Substitutions in a minibinder against an Aquimarina DUF6985 protein

Target, a DUF6985 domain-containing protein from Aquimarina: MKLKTLGVLKQDIGNLPLEKDWITAKPIATPFFDHKEISYRLDCTEVSGMDPIRVDQVLSDFMNINESVKIEAAKRAFENWITFNDAVGYLETIETYQTASNKPAWMVSALEQMLPLLNLTESKKVWEYITPIEIVITKDRHQRDEDIYIQILCNCLWQEEHGLQFILKEGNELIRVSDQDGNLF

Starting minibinder, 71 residues: MAEKETTLDKALDALDELVEKLEAGDADGSEEDLQLLFRFLRRHAAYFRSNGRPPSRSFRRRFRRLLRRFR

Structure prediction before any mutation:
């Protein structure tokens, strides 16, 4: 399979012969992440029979996305960090570790990797803690709309268990920033 | 990609070890460290509950088991 935006895609030979997503043969430079090369996936379970012209248009809009959308994404990711920290007291615990004269082995082992979060002081810095892993092109199976969604799956330092995701409707409208909970909405 | 041990995994491992030391009467066990570890883990569990996403089955099982052993 070939798209104008992504070039050659190959079938992902998974464990199940019924589920054959298309994945990019090579990672694709992605302007949203400062041209970092990221793997793309067409979710065949949700997007069986998708028009390649429609997919190319959505991806073209994503590749030309307005910088204001990235600024809003950073703001919402930063709000996710603040909500997490307020609930679990991460900075409070890290500060206790830093000021302790006698550091318990568990604090060194578990908390040292989290020390960089002390520098996450404003929204534009979130990108230093977020690593995009894969970009999924999918549709909402529950609402029967025809909109195509870009789902950006990321590793995230403060969301170790579930990661972070950014959901863009039709390639250019940011609708959600959340932990990866299996939902577009 | 090898599975990376999370901060919560390390905290649970440390709690397991500390509970064993305290139950054995080992002088190296610290009740202050125990309280910090319990608080850290309880706040994470509460965060996951409030977001409608329970922590992993393994985390819930391990943490519940430890709570029963200690008190």
């Amino acid at each position: 399979m070939k798209l104008k935006t992504l070039g050659v895609l190959k079938q992902d030979i998974g464990n199940l012969p019924l589920e054959k997503d298309w994945i990019t043969a090579k990672p694709i430079a992605t302007p949203f992440f400062d041209h970092k090369e990221i793997s793309y996936r067409l979710d065949c379970t949700e997007v069986s029979g998708m028009d390649p012209i429609r997919v190319d248009q959505v991806l073209s809009d994503f590749m030309n996305i307005n910088e204001s959308v990235k600024i809003e994404a950073a703001k919402r990711a930063f709000e996710n960090w603040i909500t997490f920290n307020d609930a679990v007291g991460y900075l409070e615990t890290i500060e206790t570790y830093q000021t302790a004269s006698n550091k318990p082995a568990w604090m060194v082992s578990a908390l040292e990797q989290m020390l960089p979060l002390l520098n996450l002081t404003e929204s534009k810095k979130v990108w230093e803690y977020i690593t995009p892993i894969e970009i999924v092109i999918t549709k909402d199976r529950h609402q029967r709309d025809e909109d195509i969604y870009i789902q950006i799956l990321c590793n995230c330092l403060w969301q170790e268990e579930h990661g972070l995701q950014f959901i863009l409707k039709e390639g250019n409208e940011l609708i959600r920033v959340s932990d990866q909970d299996g939902n577009l909405f | 990609m090898a599975e990376k041990e999370t901060t919560l995994d390390k905290a649970l491992d440390a709690l397991d070890e500390l509970v064993e030391k305290l139950e054995a009467g080992d002088a190296d066990g610290s009740e202050e460290d125990l309280q910090l570890l319990f608080r850290f883990l309880r706040r994470h569990a509460a965060y996951f509950r409030s977001n409608g996403r329970p922590p992993s089955r393994s985390f819930r099982r391990r943490f519940r088991r430890l709570l029963r052993r200690f008190r």

The site combined a largely hydrophobic helical surface, including target Phe84, Val88, Tyr90, Trp106 and Leu111, with an acidic edge around Glu160, Glu161, Asp179 and Asp181. The binder's second helix lay across the hydrophobic part, while the start of its first helix and loop residue Arg53 reached the acidic edge. All structures and binding effects described here were predicted by computation, not measured. Each variant was compared with the current lead, initially the starting design.

The variant p.Lys4Leu + p.Lys10Asn + p.Tyr47Asn gave a large predicted loss. Binder Tyr47 had rested against target Phe84, Ala87 and Val88 and hydrogen-bonded to Gln159, while binder Lys10 had bonded to target Gln113. Lys4 had no stable partner. The variant could not be placed reliably, so new contacts were unknown, but losing the aromatic ring was one plausible cause.

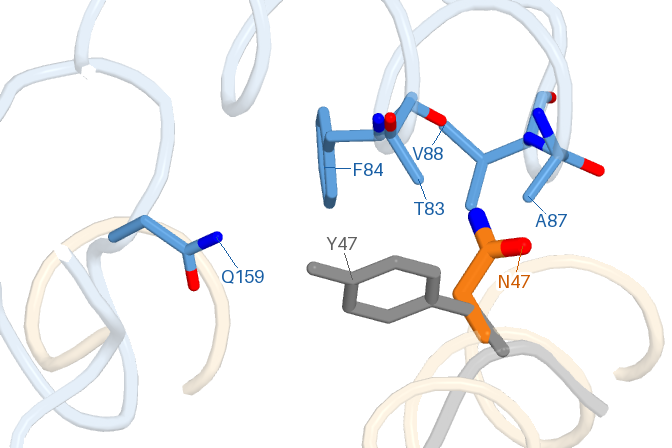
Binder p.Tyr47Asn overlaid on the earlier pose, with the old side chain gray, the new one orange, and target residues including Phe84, Val88 and Gln159 blue. Only one of the repeated predictions is pictured each time, with dashes for its possible hydrogen bonds; the description keeps to bonds found in a majority of the models.

With p.Thr7Arg + p.Tyr47Ser + p.Phe48Lys, the modelled interaction became much weaker. Binder Thr7 had hydrogen-bonded to target Gln113 and Glu160, and binder Phe48 had lain against target Glu161 and His162. No dependable pose emerged. Arginine may have been too long for the threonine's place, though the removal of two aromatic rings could equally have been responsible.

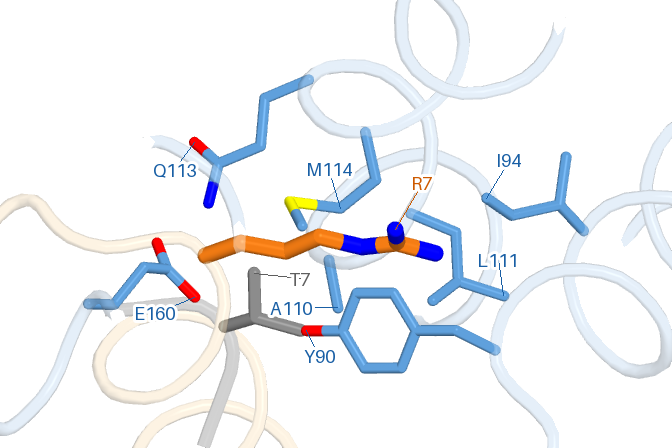
Binder p.Thr7Arg overlaid on the earlier pose, near target Gln113, Met114 and Glu160.

A large predicted loss followed p.Leu36Phe + p.Phe40Gln + p.His44Ile. On the second helix, binder Phe40 had covered target Tyr90, Thr93 and Leu111, and binder His44 had met target Phe84, Val88 and Tyr90. Leu36 had only grazed target Trp106. The new arrangement was uncertain. Polar glutamine and branched isoleucine probably suited this surface less well than the flat rings they replaced.

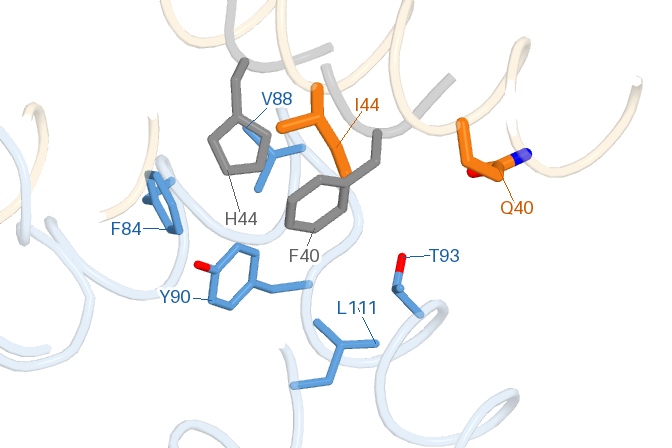
Binder p.Phe40Gln + p.His44Ile overlaid on the earlier pose, with target Phe84, Val88, Tyr90, Thr93 and Leu111.

The pair p.Thr6Met + p.Leu37Tyr weakened the modelled interaction greatly. Binder Thr6, in a loop, had touched target Glu160, and binder Leu37 had touched target Trp106. Both replacements were bulkier and may have crowded the interface, but there was no trustworthy pose to confirm this.

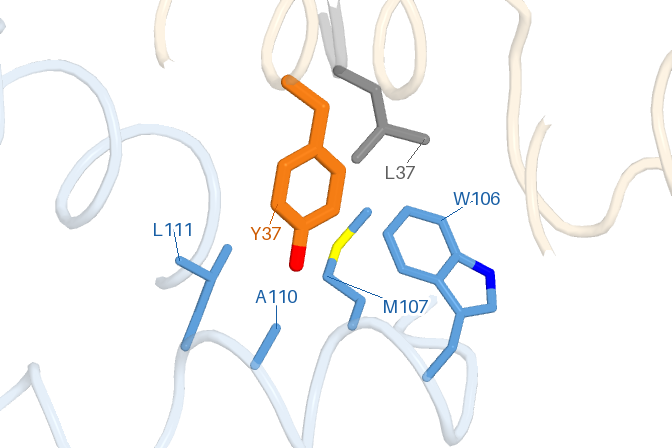
Binder p.Leu37Tyr beside target Trp106, Met107, Ala110 and Leu111.

For p.Glu5Gln + p.Leu8Met + p.Arg53Glu, the predicted loss was large. Binder Glu5 and Leu8 had been marginal contacts, whereas Arg53 had leaned on target His162 and Asp181, formed a salt bridge with Asp179 and bonded to the Gln180 backbone. The variant had no convincing placement. Repulsion between the new glutamate and the acidic edge was a likely contributor.

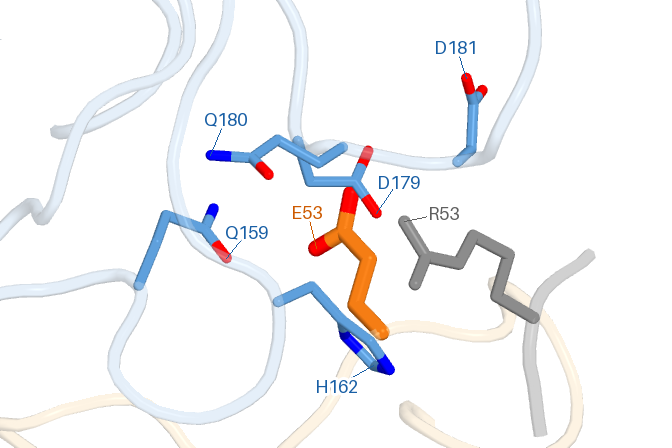
Binder p.Arg53Glu overlaid on the earlier pose, near target His162, Asp179, Gln180 and Asp181.

The substitution p.Asn51Arg left predicted binding about the same. Binder Asn51, at the end of the second helix, had made no lasting contact, and arginine reached target Asp179 to form a salt bridge. An exposed ion pair may do little more than repay the cost of displacing water. The starting design remained the current lead.

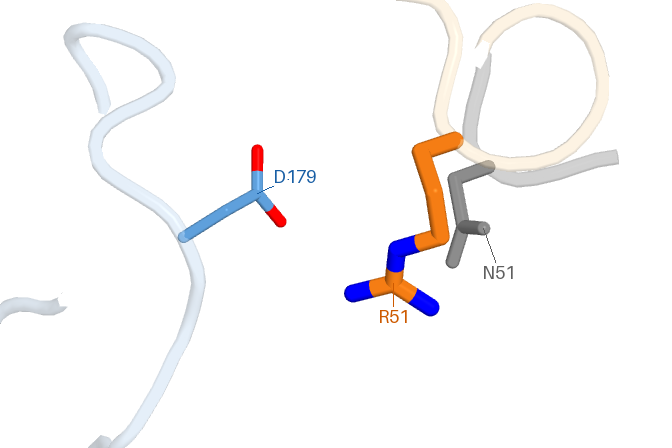
Binder p.Asn51Arg with target Asp179.

With p.Lys21Met, the modelled interaction was essentially unchanged. Binder Lys21, on the first helix, had no regular partner, and methionine only brushed target Trp106, apparently too lightly to matter. Elsewhere, binder Arg43 lost its hydrogen bond to the target Val88 backbone. The substitution was not kept.

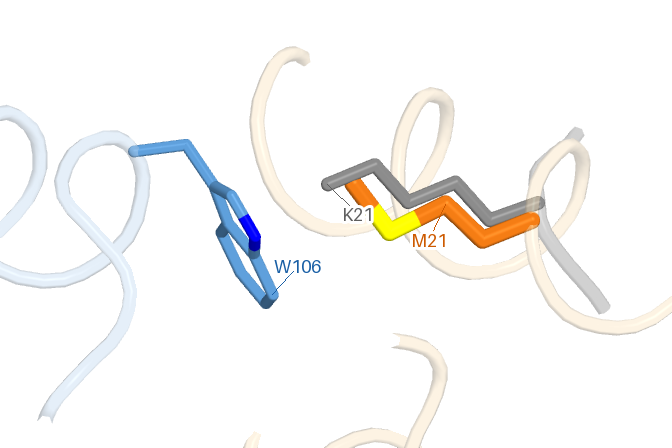
Binder p.Lys21Met near target Trp106, with the old binder overlaid on the new pose.

The variant p.Lys10Glu + p.Arg43Tyr produced a large predicted loss. Binder Lys10 had contacted target Ala110 and Gln113. Binder Arg43 had paired with target Glu92 and hydrogen-bonded to the backbone of Ala87 and Val88, a combination tyrosine could not supply. Both substitutions removed positive charge facing an acidic target, but their effects could not be separated and the pose was unresolved.

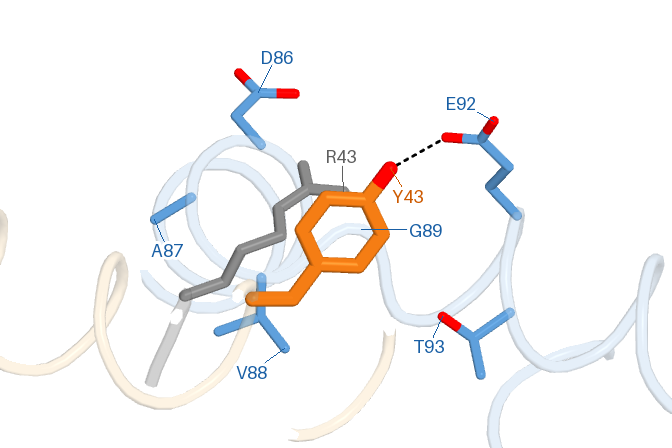
Binder p.Arg43Tyr near target Ala87, Val88 and Glu92.

The variant p.Glu3Arg + p.Phe48Leu + p.Asn51Arg produced a large predicted gain and became the current lead. Binder Arg51 now formed salt bridges with both target Asp179 and Asp181, despite the nearby positive charge of target Arg176. Binder Leu48 kept the contact with target Glu161 but not His162, and binder Phe40 gained target Val88. Position 3 had no stable contact before or after. Since p.Asn51Arg alone had changed little, the smaller leucine may have let the arginine settle against the acidic edge, though the charge reversal at position 3 could also have helped.

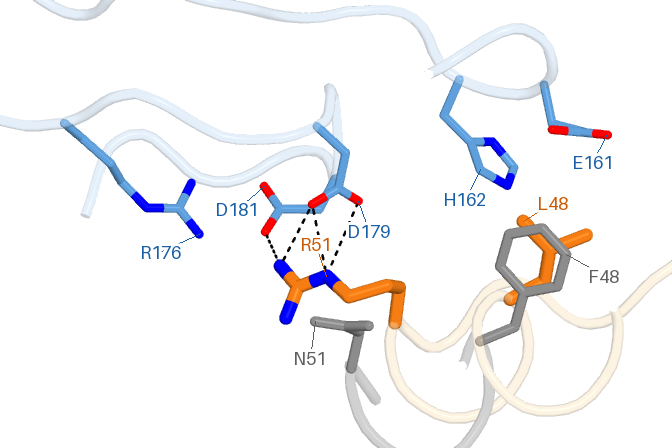
Binder p.Phe48Leu + p.Asn51Arg with target Glu161, His162, Arg176, Asp179 and Asp181.

Adding p.Glu5Lys + p.Glu17Arg made the modelled interaction stronger, and both were carried forward. On the first helix, binder Arg17 lay against target Trp106, where glutamate had found no steady partner. Binder Lys5 skimmed target Gln113, as Glu5 had. Arginine often sits favorably on an aromatic ring, and the more positive overall charge may also have suited the target.

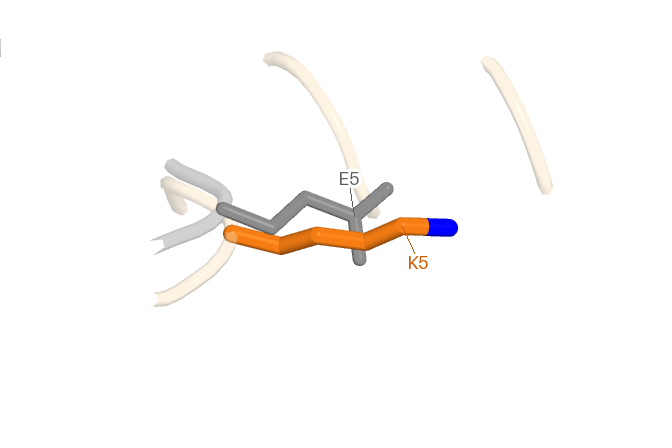
Binder p.Glu5Lys, with no target residue near enough to be drawn.

The substitution p.Asp33Leu brought a predicted gain and joined the current lead. Binder Asp33, early in the second helix, had by then been resting on target Met107. Leucine kept that contact and added target Tyr97, suggesting that these hydrophobic neighbors preferred a nonpolar side chain to a carboxylate. The backbone of binder Ala27 also gained a hydrogen bond to target Asn102, while binder Ala14 and His44 lost contact with target Trp106 and Tyr90, respectively.

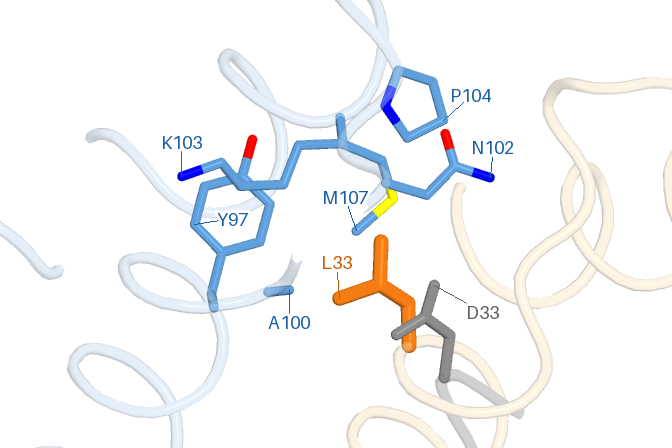
Binder p.Asp33Leu among target Tyr97, Asn102, Pro104 and Met107.

On its own, p.Arg43Tyr made the modelled interaction much weaker. Tyrosine still touched target Val88, but the salt bridge to Glu92 and the backbone hydrogen bonds, by now to Asp86 and Ala87, were gone. Binder Arg51 also lost its packing against target Asp179. This single change suggested that position 43 depended on arginine's charge and hydrogen bonding, for which bulk was no substitute.

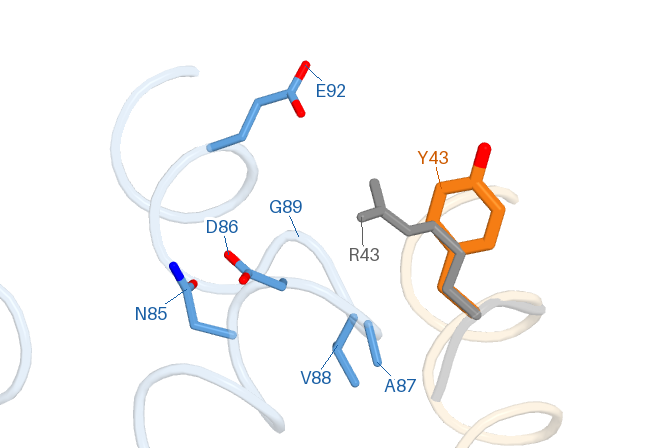
Binder p.Arg43Tyr beside target Asp86, Ala87, Val88 and Glu92.

A predicted loss came with p.Arg17Glu + p.Asp28Glu + p.Leu37Ile. Binder Glu17 gave up the contact with target Trp106. In the binder's loop, Asp28 had bonded to that tryptophan and rested on target Pro104, whereas Glu28 scarcely reached the proline. Binder Ile37 traded packing against target Met107 for a faint touch on Trp106. Binder Ala14 regained Trp106, but Ala27 lost its bond to target Asn102. The grip on this end of the site seemed to loosen, with no single substitution identifiable as the cause.

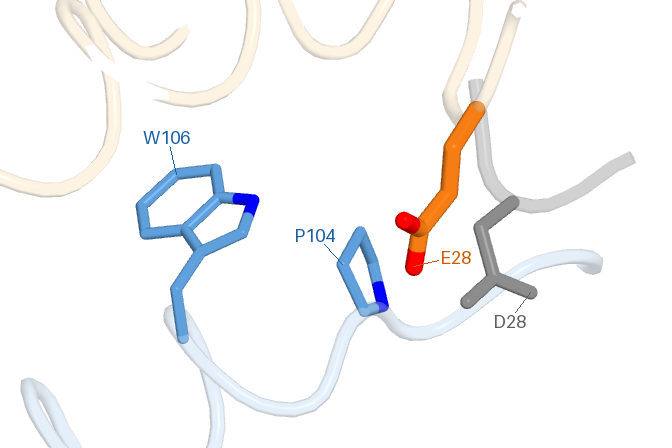
Binder p.Asp28Glu with target Pro104 and Trp106.

The pair p.Tyr47Leu + p.Arg51Val caused a large predicted loss. Leucine could not reproduce the hydrogen bond from binder Tyr47 to target Gln159, and it offered no ring to Phe84, Ala87 and Val88. Valine could not form salt bridges with target Asp179 and Asp181. Either change might explain the result, and the complex could not be modelled with confidence.

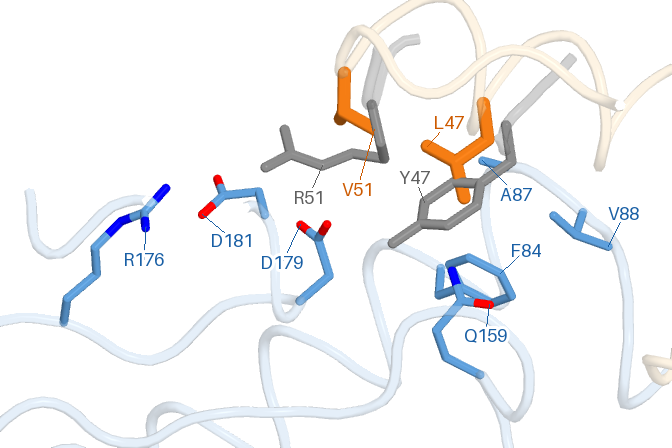
Binder p.Tyr47Leu + p.Arg51Val near target Phe84, Val88, Gln159, Asp179 and Asp181.

After p.Gly29Thr + p.Leu36Ala, predicted binding held roughly steady, and the current lead was retained. The backbone of binder Gly29 had bonded to target Asn102, which threonine only grazed. Binder Leu36 had come to cover target Thr93, Thr96 and Tyr97, and alanine kept only Thr96. Binder Thr6 and Ala27 also lost contacts, perhaps offset by new packing of binder Lys10, Lys21 and Arg43 against target Gln113, Trp106 and Ala87, respectively.

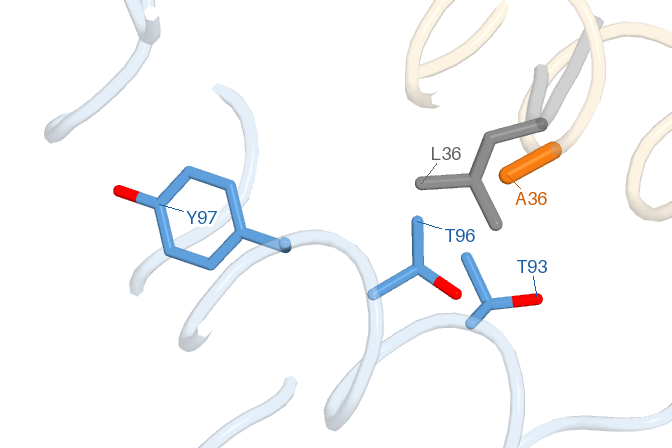
Binder p.Leu36Ala with target Thr93, Thr96 and Tyr97.

With p.Ser30Asp + p.Leu36Ala + p.Ala45Val, the modelled interaction grew stronger, and all three were kept. Binder Ala36 again held only target Thr96. Binder Asp30 brushed target Ala100 and Ser101 where serine had brushed Asn102, and position 45 still had no steady partner. Binder Ala14, Lys21 and Leu33 gained packing against target Leu111, Trp106 and Thr96, respectively, while binder Thr6, Asp28 and Leu37 lost interactions with target Glu161, Trp106 and Met107. The helices may have shifted slightly, but the contacts did not clearly explain the gain.

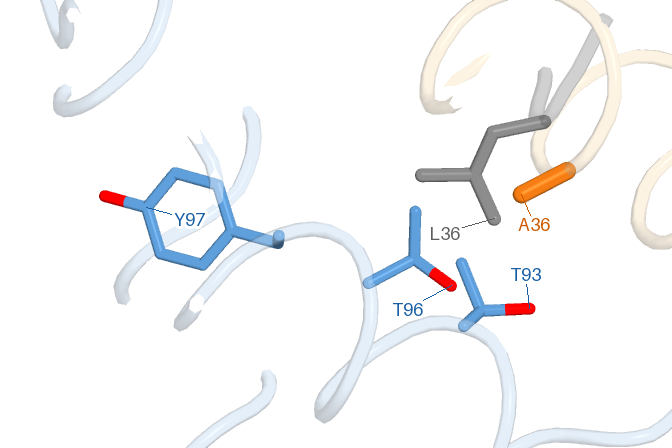
Binder p.Leu36Ala beside target Thr93, Thr96 and Tyr97.

That variant was the best design overall, with a large predicted gain over the start. It carried p.Glu3Arg + p.Glu5Lys + p.Glu17Arg + p.Ser30Asp + p.Asp33Leu + p.Leu36Ala + p.Ala45Val + p.Phe48Leu + p.Asn51Arg.

Final sequence: MARKKTTLDKALDALDRLVEKLEAGDADGDEELLQALFRFLRRHVAYLRSRGRPPSRSFRRRFRRLLRRFR

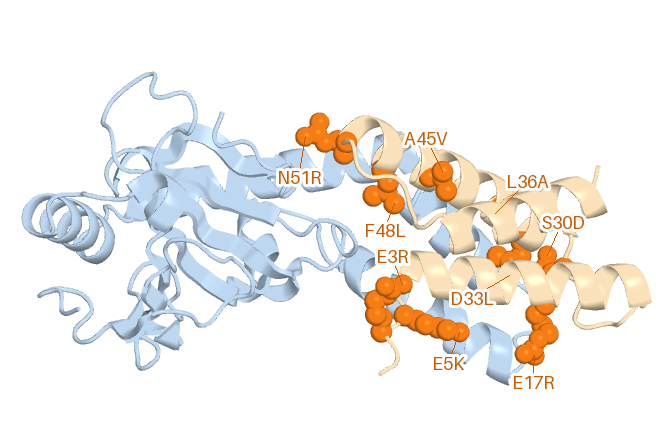
The final complex, with the target pale blue, the binder pale orange and side chains that differ from the start as orange spheres.

The predictions favored a binder whose second helix laid nonpolar and aromatic side chains along the target's helices: Leu33 and Leu37 toward target Leu111, with Leu33 also reaching Tyr97 and Met107, and the rings of binder Phe40, His44 and Tyr47 around target Val88. They also favored arginine at binder position 43, facing target Glu92, and at 51 and 53, facing the acidic edge, with leucine at 48. Small, polar Thr7 bonded to target Glu160, binder Arg17 covered target Trp106, and binder Asp28 met target Asn102 and Pro104. Binder position 36 did not need a large side chain.

The evidence was most direct for binder Leu33 and Arg43, since the other preferences came from combined substitutions. On these predictions, the changes to avoid were tyrosine at 43, acidic residues at 17, 33 or 53, loss of the rings at 40, 44 or 47, and added bulk at 6, 7 or 37.